User: The target is an AlpA family transcriptional regulator from Pseudomonas: MSKANIPVSPRARIRFDAACELLGVSRSTLTRKIAADKTFPRPIKEGTTRQAPVYFVQSEIEAWVQAQMDARSVA

The starting minibinder is: GPNELRIYTFEFAGHEVPLEGTEAEIAEYKEIQEKMKPIAEEVKGSPKLIAAALEMVRNLKEILKYFSPEEIVADVQERINEVKAEMAQ

Co-folded model of the target and the binder:
Amino acid sequence: MSKANIPVSPRARIRFDAACELLGVSRSTLTRKIAADKTFPRPIKEGTTRQAPVYFVQSEIEAWVQAQMDARSVA
Amino acid sequence: GPNELRIYTFEFAGHEVPLEGTEAEIAEYKEIQEKMKPIAEEVKGSPKLIAAALEMVRNLKEILKYFSPEEIVADVQERINEVKAEMAQ
């Protein structure tokens, strides 16, 4: 796998903290959203250890945001 | 067996929250309960701060799928700090 900069890709994985920045929310808010909102994308835990990093697929986050924006429309 | 689900009574700041879990999950609930004791002392006497922490506690089974006990306790502390800031306004 290339070590060069990864271009902005809809399938790029982003870390939990980067997702917080993208969504403009605190860590505790994002944790609560994961737990309470089953429509929100499920994180990816890389590995089985307690220390394994947690990621999201960026395009899934963006799609979820778009769906929320679309749902607020009134026909 | 070790995959059998049981009910653990999680205690926080004088409140009890029933949590379902396997043996392994209950061991983690106990770890979190112990690590949250300083937060319980910090929020004692504040129903609003206690309620904020209990929201996280009620969701521990789902949150533990992704985060360690240490991360969860840090998230609870962050939430408490946020609510305190809101109360000070």

Where do they meet?

Model: Mainly the binder's second and third helices and their connecting loop cover a target patch of Phe16, Thr31, Ile34 and Ala35, bordered by Arg27, Arg32, Arg42 and Arg50. All structures and effects on binding here are computed, not measured.

User: What do Met56→Ser and Glu78→Asp do in the binder?

Model: Predicted affinity is about the same. The shorter side chains give up Met56's packing against target Thr31 and Arg32 and Glu78's hydrogen bond to target Ser28, so these contacts seem dispensable. The start remains the current lead.

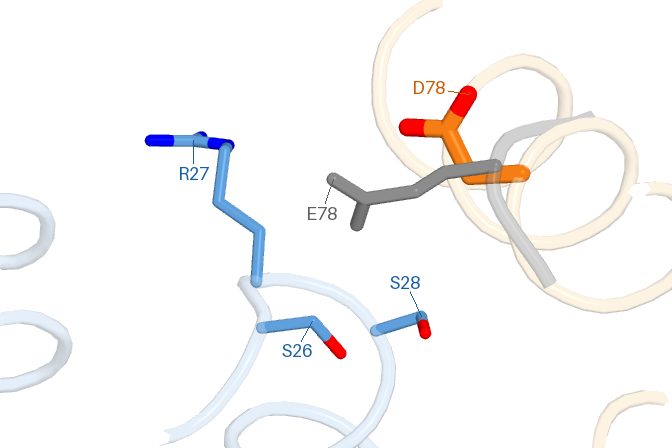
Glu78→Asp, with the old side chain gray, the new one orange, and target Ser26, Arg27 and Ser28 blue. In every panel, a dashed line is a polar contact in that particular model; the description keeps to bonds found in a majority of the models.

User: And Tyr66→Val with Glu82→Leu?

Model: The modelled interface deteriorates sharply. Tyr66, in the second helix, lies against target Ile34 and Pro43, while Glu82, in the third, hydrogen-bonds to target Ser26 and Ser28. The variant cannot be placed reliably, and neither substitution can be blamed alone.

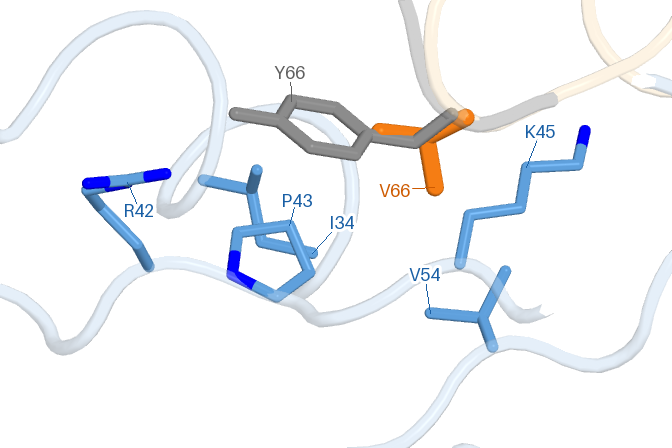
Tyr66→Val beside target Ile34, Pro43 and Lys45.

User: Phe67→Met with Glu70→Ser?

Model: This variant is expected to be a weaker binder. It removes a loop ring touching target Phe16, Thr31, Ile34 and Val54, plus a salt bridge to target Arg50. Its own contacts are uncertain.

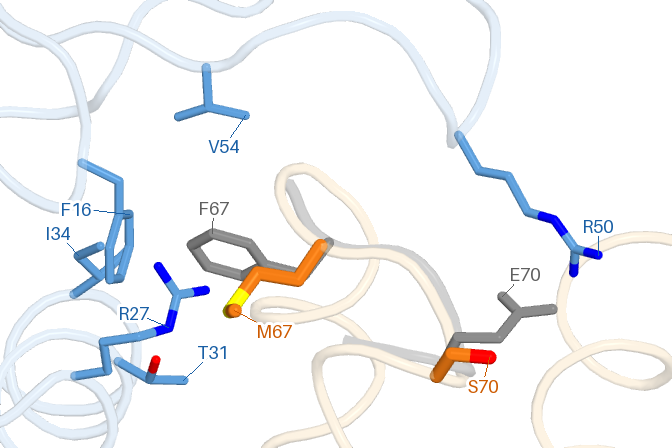
Phe67→Met and Glu70→Ser with target Phe16, Ile34 and Arg50.

User: What about Phe67→Met alone?

Model: Predicted affinity hardly moves. Of the ring's partners, methionine keeps only target Phe16, apparently enough. The previous loss may therefore come from Ser70 or the combination.

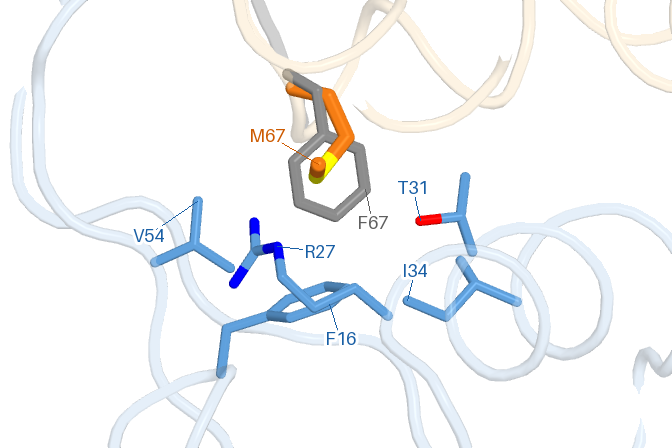
Phe67→Met near target Phe16, Thr31 and Ile34.

User: Glu62→Gln?

Model: The modelled interaction holds steady. This second-helix position trades a salt bridge with target Arg42 for packing against Ala35, while binder Glu28 pairs with target Arg50, possibly compensating.

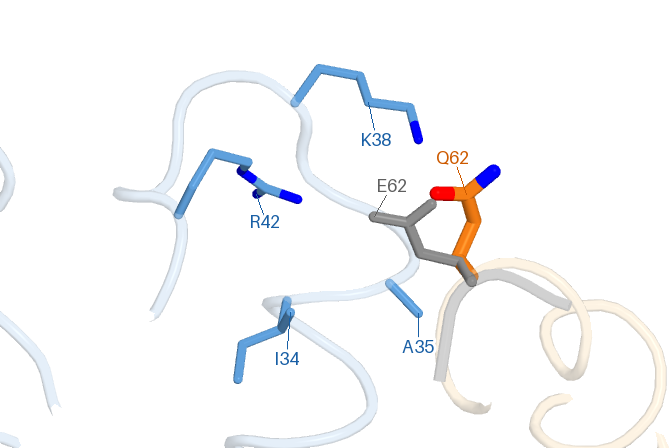
Glu62→Gln beside target Ala35 and Arg42.

User: Glu70→Ala?

Model: It is about level by the score, so the start is still the current lead. Target Arg50 loses its contacts with binder Glu70 and Pro69 but gains a salt bridge from binder Glu28, suggesting that it can switch acidic partners.

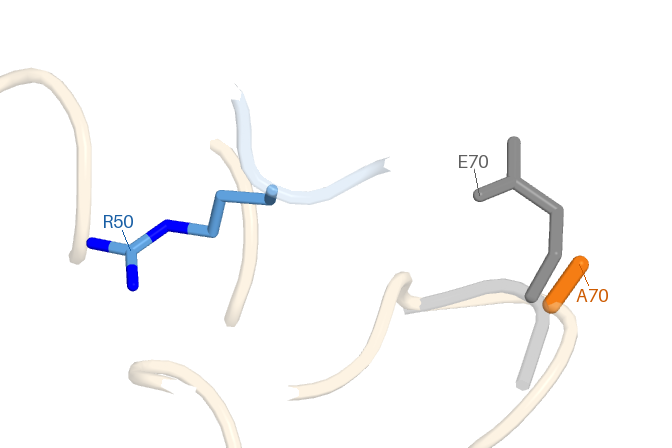
Glu70→Ala and target Arg50.

User: How do Asn59→Gly and Arg79→His fare?

Model: The modelled interface improves, and this becomes the current lead. Gly59 only grazes target Ala35, where asparagine packed. In the third helix, Arg79 held a positive charge near target Arg32, whereas mostly neutral histidine keeps the packing without it. Reduced repulsion is a plausible cause, though neither substitution is isolated.

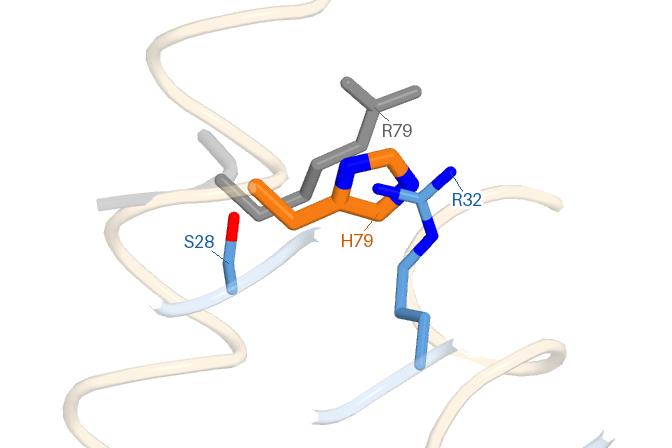
Arg79→His near target Ser28 and Arg32.

User: Ile63→Ala on that lead?

Model: Predicted affinity is essentially unchanged. Isoleucine reaches from the second helix to target Thr31 and Ala35, while alanine just brushes Ala35. The lost packing seems affordable, perhaps offset by a new salt bridge between binder Glu62 and target Lys38.

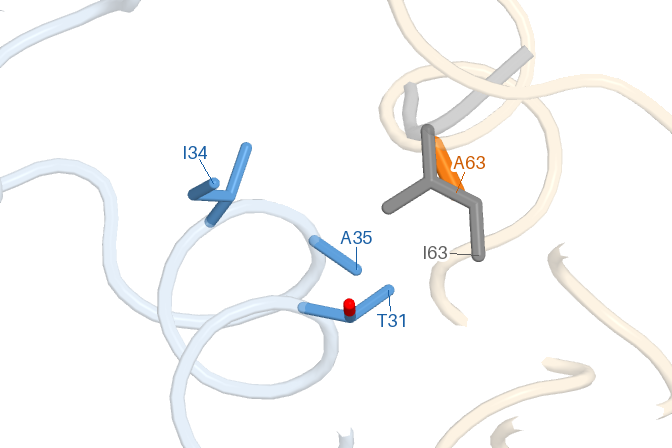
Ile63→Ala facing target Thr31, Ile34 and Ala35.

User: Glu28→Gln?

Model: Predicted affinity is higher, and Gln28 joins the current lead. This first-helix glutamate formed a salt bridge with target Arg50, while glutamine has no lasting target contact. The contacts do not explain the gain.

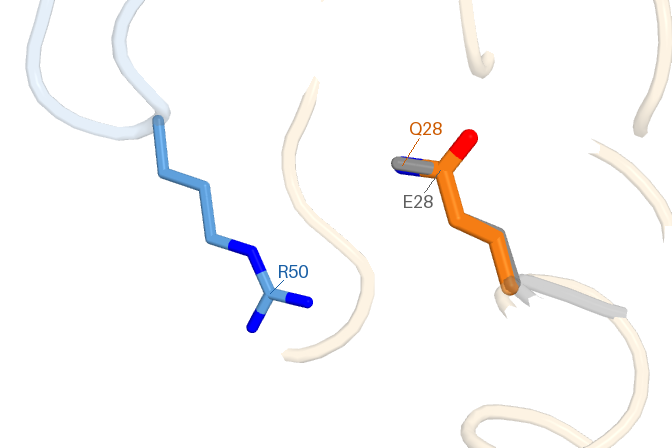
Glu28→Gln and target Arg50.

User: Glu31→Gly with Ile63→Phe?

Model: The variant is far inferior by the score. Gly31 loses a salt bridge to target Arg50, and Phe63 adds target Arg32 to its Thr31 and Ala35 contacts while binder Met56 leaves Thr31. The ring may crowd its neighbours, or glycine may loosen the first helix.

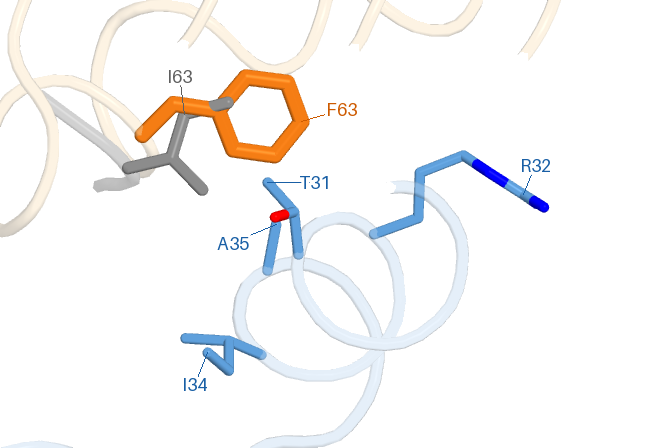
Ile63→Phe near target Thr31, Arg32 and Ala35.

User: Ile63→Thr with Phe67→Tyr?

Model: The modelled interaction gets much weaker. Thr63 still meets target Thr31 and Ala35, and Tyr67 keeps target Phe16, Ile34 and Val54 but loses Thr31. Both bring hydroxyls to a largely nonpolar patch, where burial may be costly, though their shares are unknown.

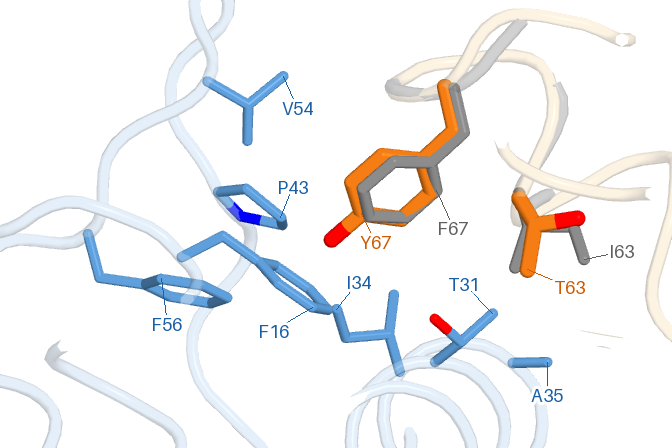
Ile63→Thr and Phe67→Tyr among target Phe16, Thr31, Ile34 and Val54.

User: Phe67→Trp with Glu78→Tyr?

Model: Predicted affinity is far lower. Larger rings replace the phenylalanine beside target Phe16 and the glutamate bonded to target Ser28's backbone. Crowding is possible, but there is no trustworthy arrangement to confirm it.

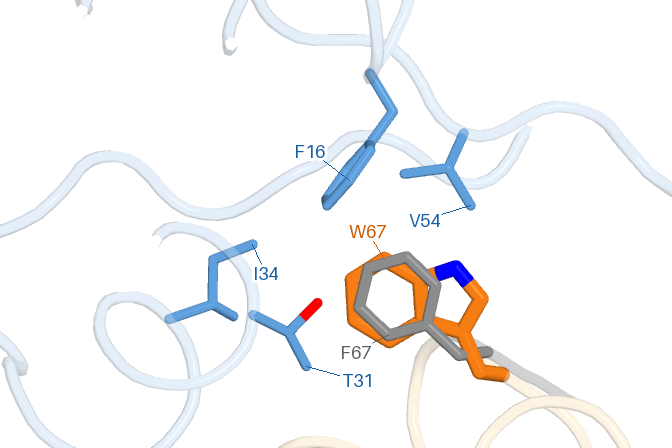
Phe67→Trp with target Phe16, Thr31, Ile34 and Val54.

User: Glu82→Gln?

Model: The modelled interface is about as good as before. The amide preserves the hydrogen bonds to target Ser26 and Ser28, so charge appears unnecessary here.

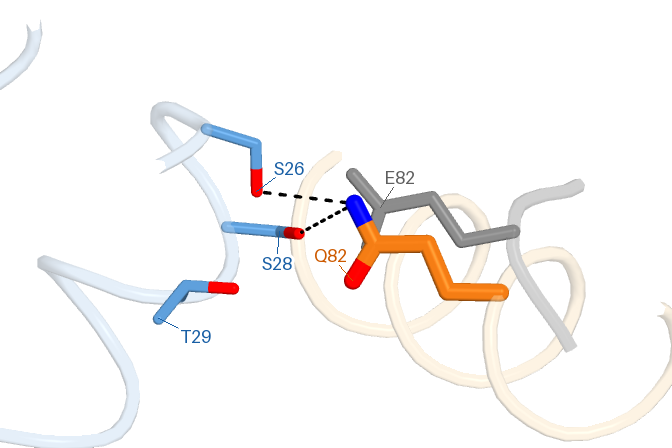
Glu82→Gln beside target Ser26, Ser28 and Thr29.

User: Glu31→His with Glu70→Gln?

Model: Binding is expected to be similar, and the current lead stays. Both positions lose their salt bridges to target Arg50 without forming other steady contacts, suggesting that these pairings contribute little overall.

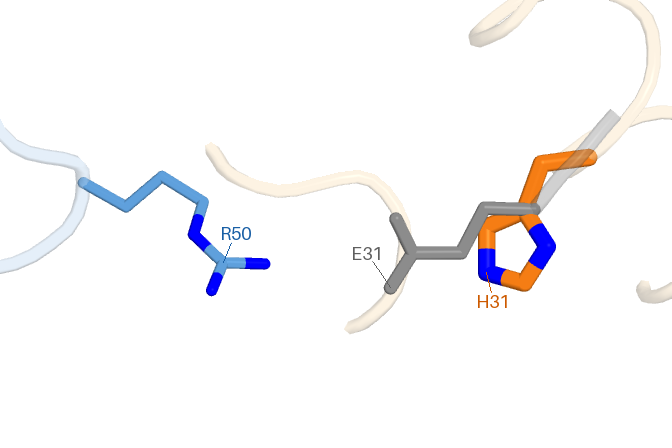
Glu31→His and target Arg50.

User: Tyr66→Val by itself?

Model: This is expected to be a much weaker binder. Valine keeps the backbone hydrogen bond to target Lys45 and rests against Pro43 and Lys45, but no longer reaches Ile34. The ring's reach probably matters, and valine also tends to suit helices poorly.

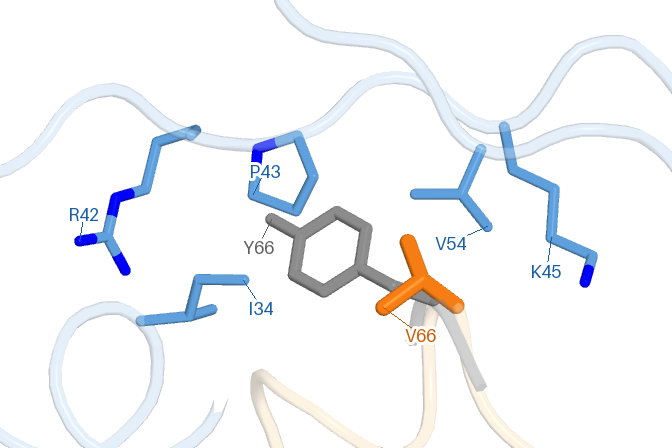
Tyr66→Val near target Ile34, Pro43 and Lys45.

User: Tyr66→Gln?

Model: The modelled interface deteriorates greatly. The variant's placement is too uncertain to assign contacts, but a flexible polar chain presumably cannot replace the ring's broad surface against target Ile34 and Pro43.

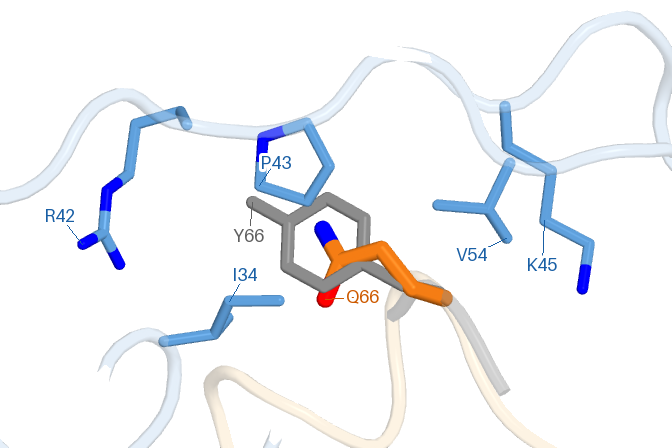
Tyr66→Gln with target Ile34, Pro43 and Lys45.

User: Phe67→Leu?

Model: The modelled interaction gets stronger, making this the current lead. Leucine keeps target Phe16 and Thr31 and gives up Ile34 and Val54, while binder Asp75 gains packing against target Arg27. Methionine produces that Asp75 contact too without a benefit, so leucine's compact, branched shape may be the better explanation.

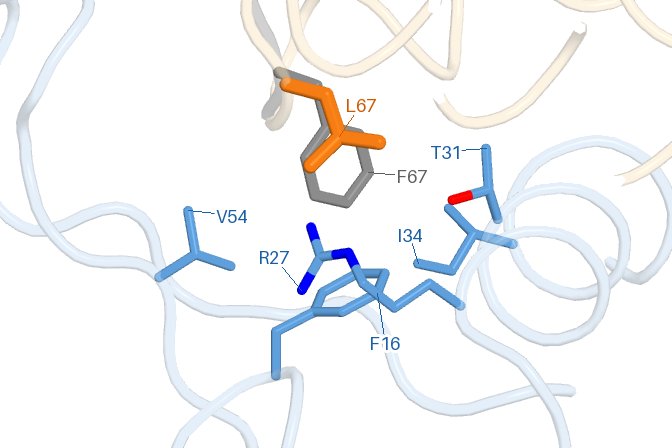
Phe67→Leu near target Phe16, Arg27 and Thr31.

User: Which design is best overall?

Model: The one carrying Glu28→Gln, Asn59→Gly, Phe67→Leu and Arg79→His, with predicted affinity far above the start's and a confidently modelled interface: GPNELRIYTFEFAGHEVPLEGTEAEIAQYKEIQEKMKPIAEEVKGSPKLIAAALEMVRGLKEILKYLSPEEIVADVQEHINEVKAEMAQ

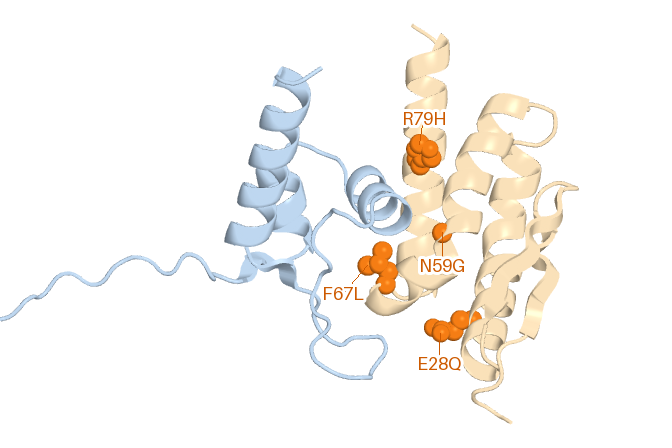
The final complex, with the target pale blue, the binder pale orange and side chains that differ from the start as orange spheres.

User: What does this target want from a binder?

Model: The predictions favor a hydrophobic centre, with binder Tyr66 against target Ile34 and Pro43, and a nonpolar residue at binder position 67 against target Phe16. Leucine does best there, with phenylalanine and methionine serviceable. Binder position 63 accepts isoleucine or alanine.

Around that centre, they favor His79 beside target Arg32, together with Gly59, and neutral Gln28. Binder Asp75 pairs with target Arg27, though it is never varied, and glutamate or glutamine at binder position 82 supplies hydrogen bonds to target Ser26 and Ser28. Salt bridges to target Arg42 and Arg50 look optional.

The clearest thing to avoid is replacing Tyr66 with a small or polar nonaromatic side chain. Larger rings or added hydroxyls at binder positions 63 and 67 also look unfavorable, though that evidence comes only from paired substitutions.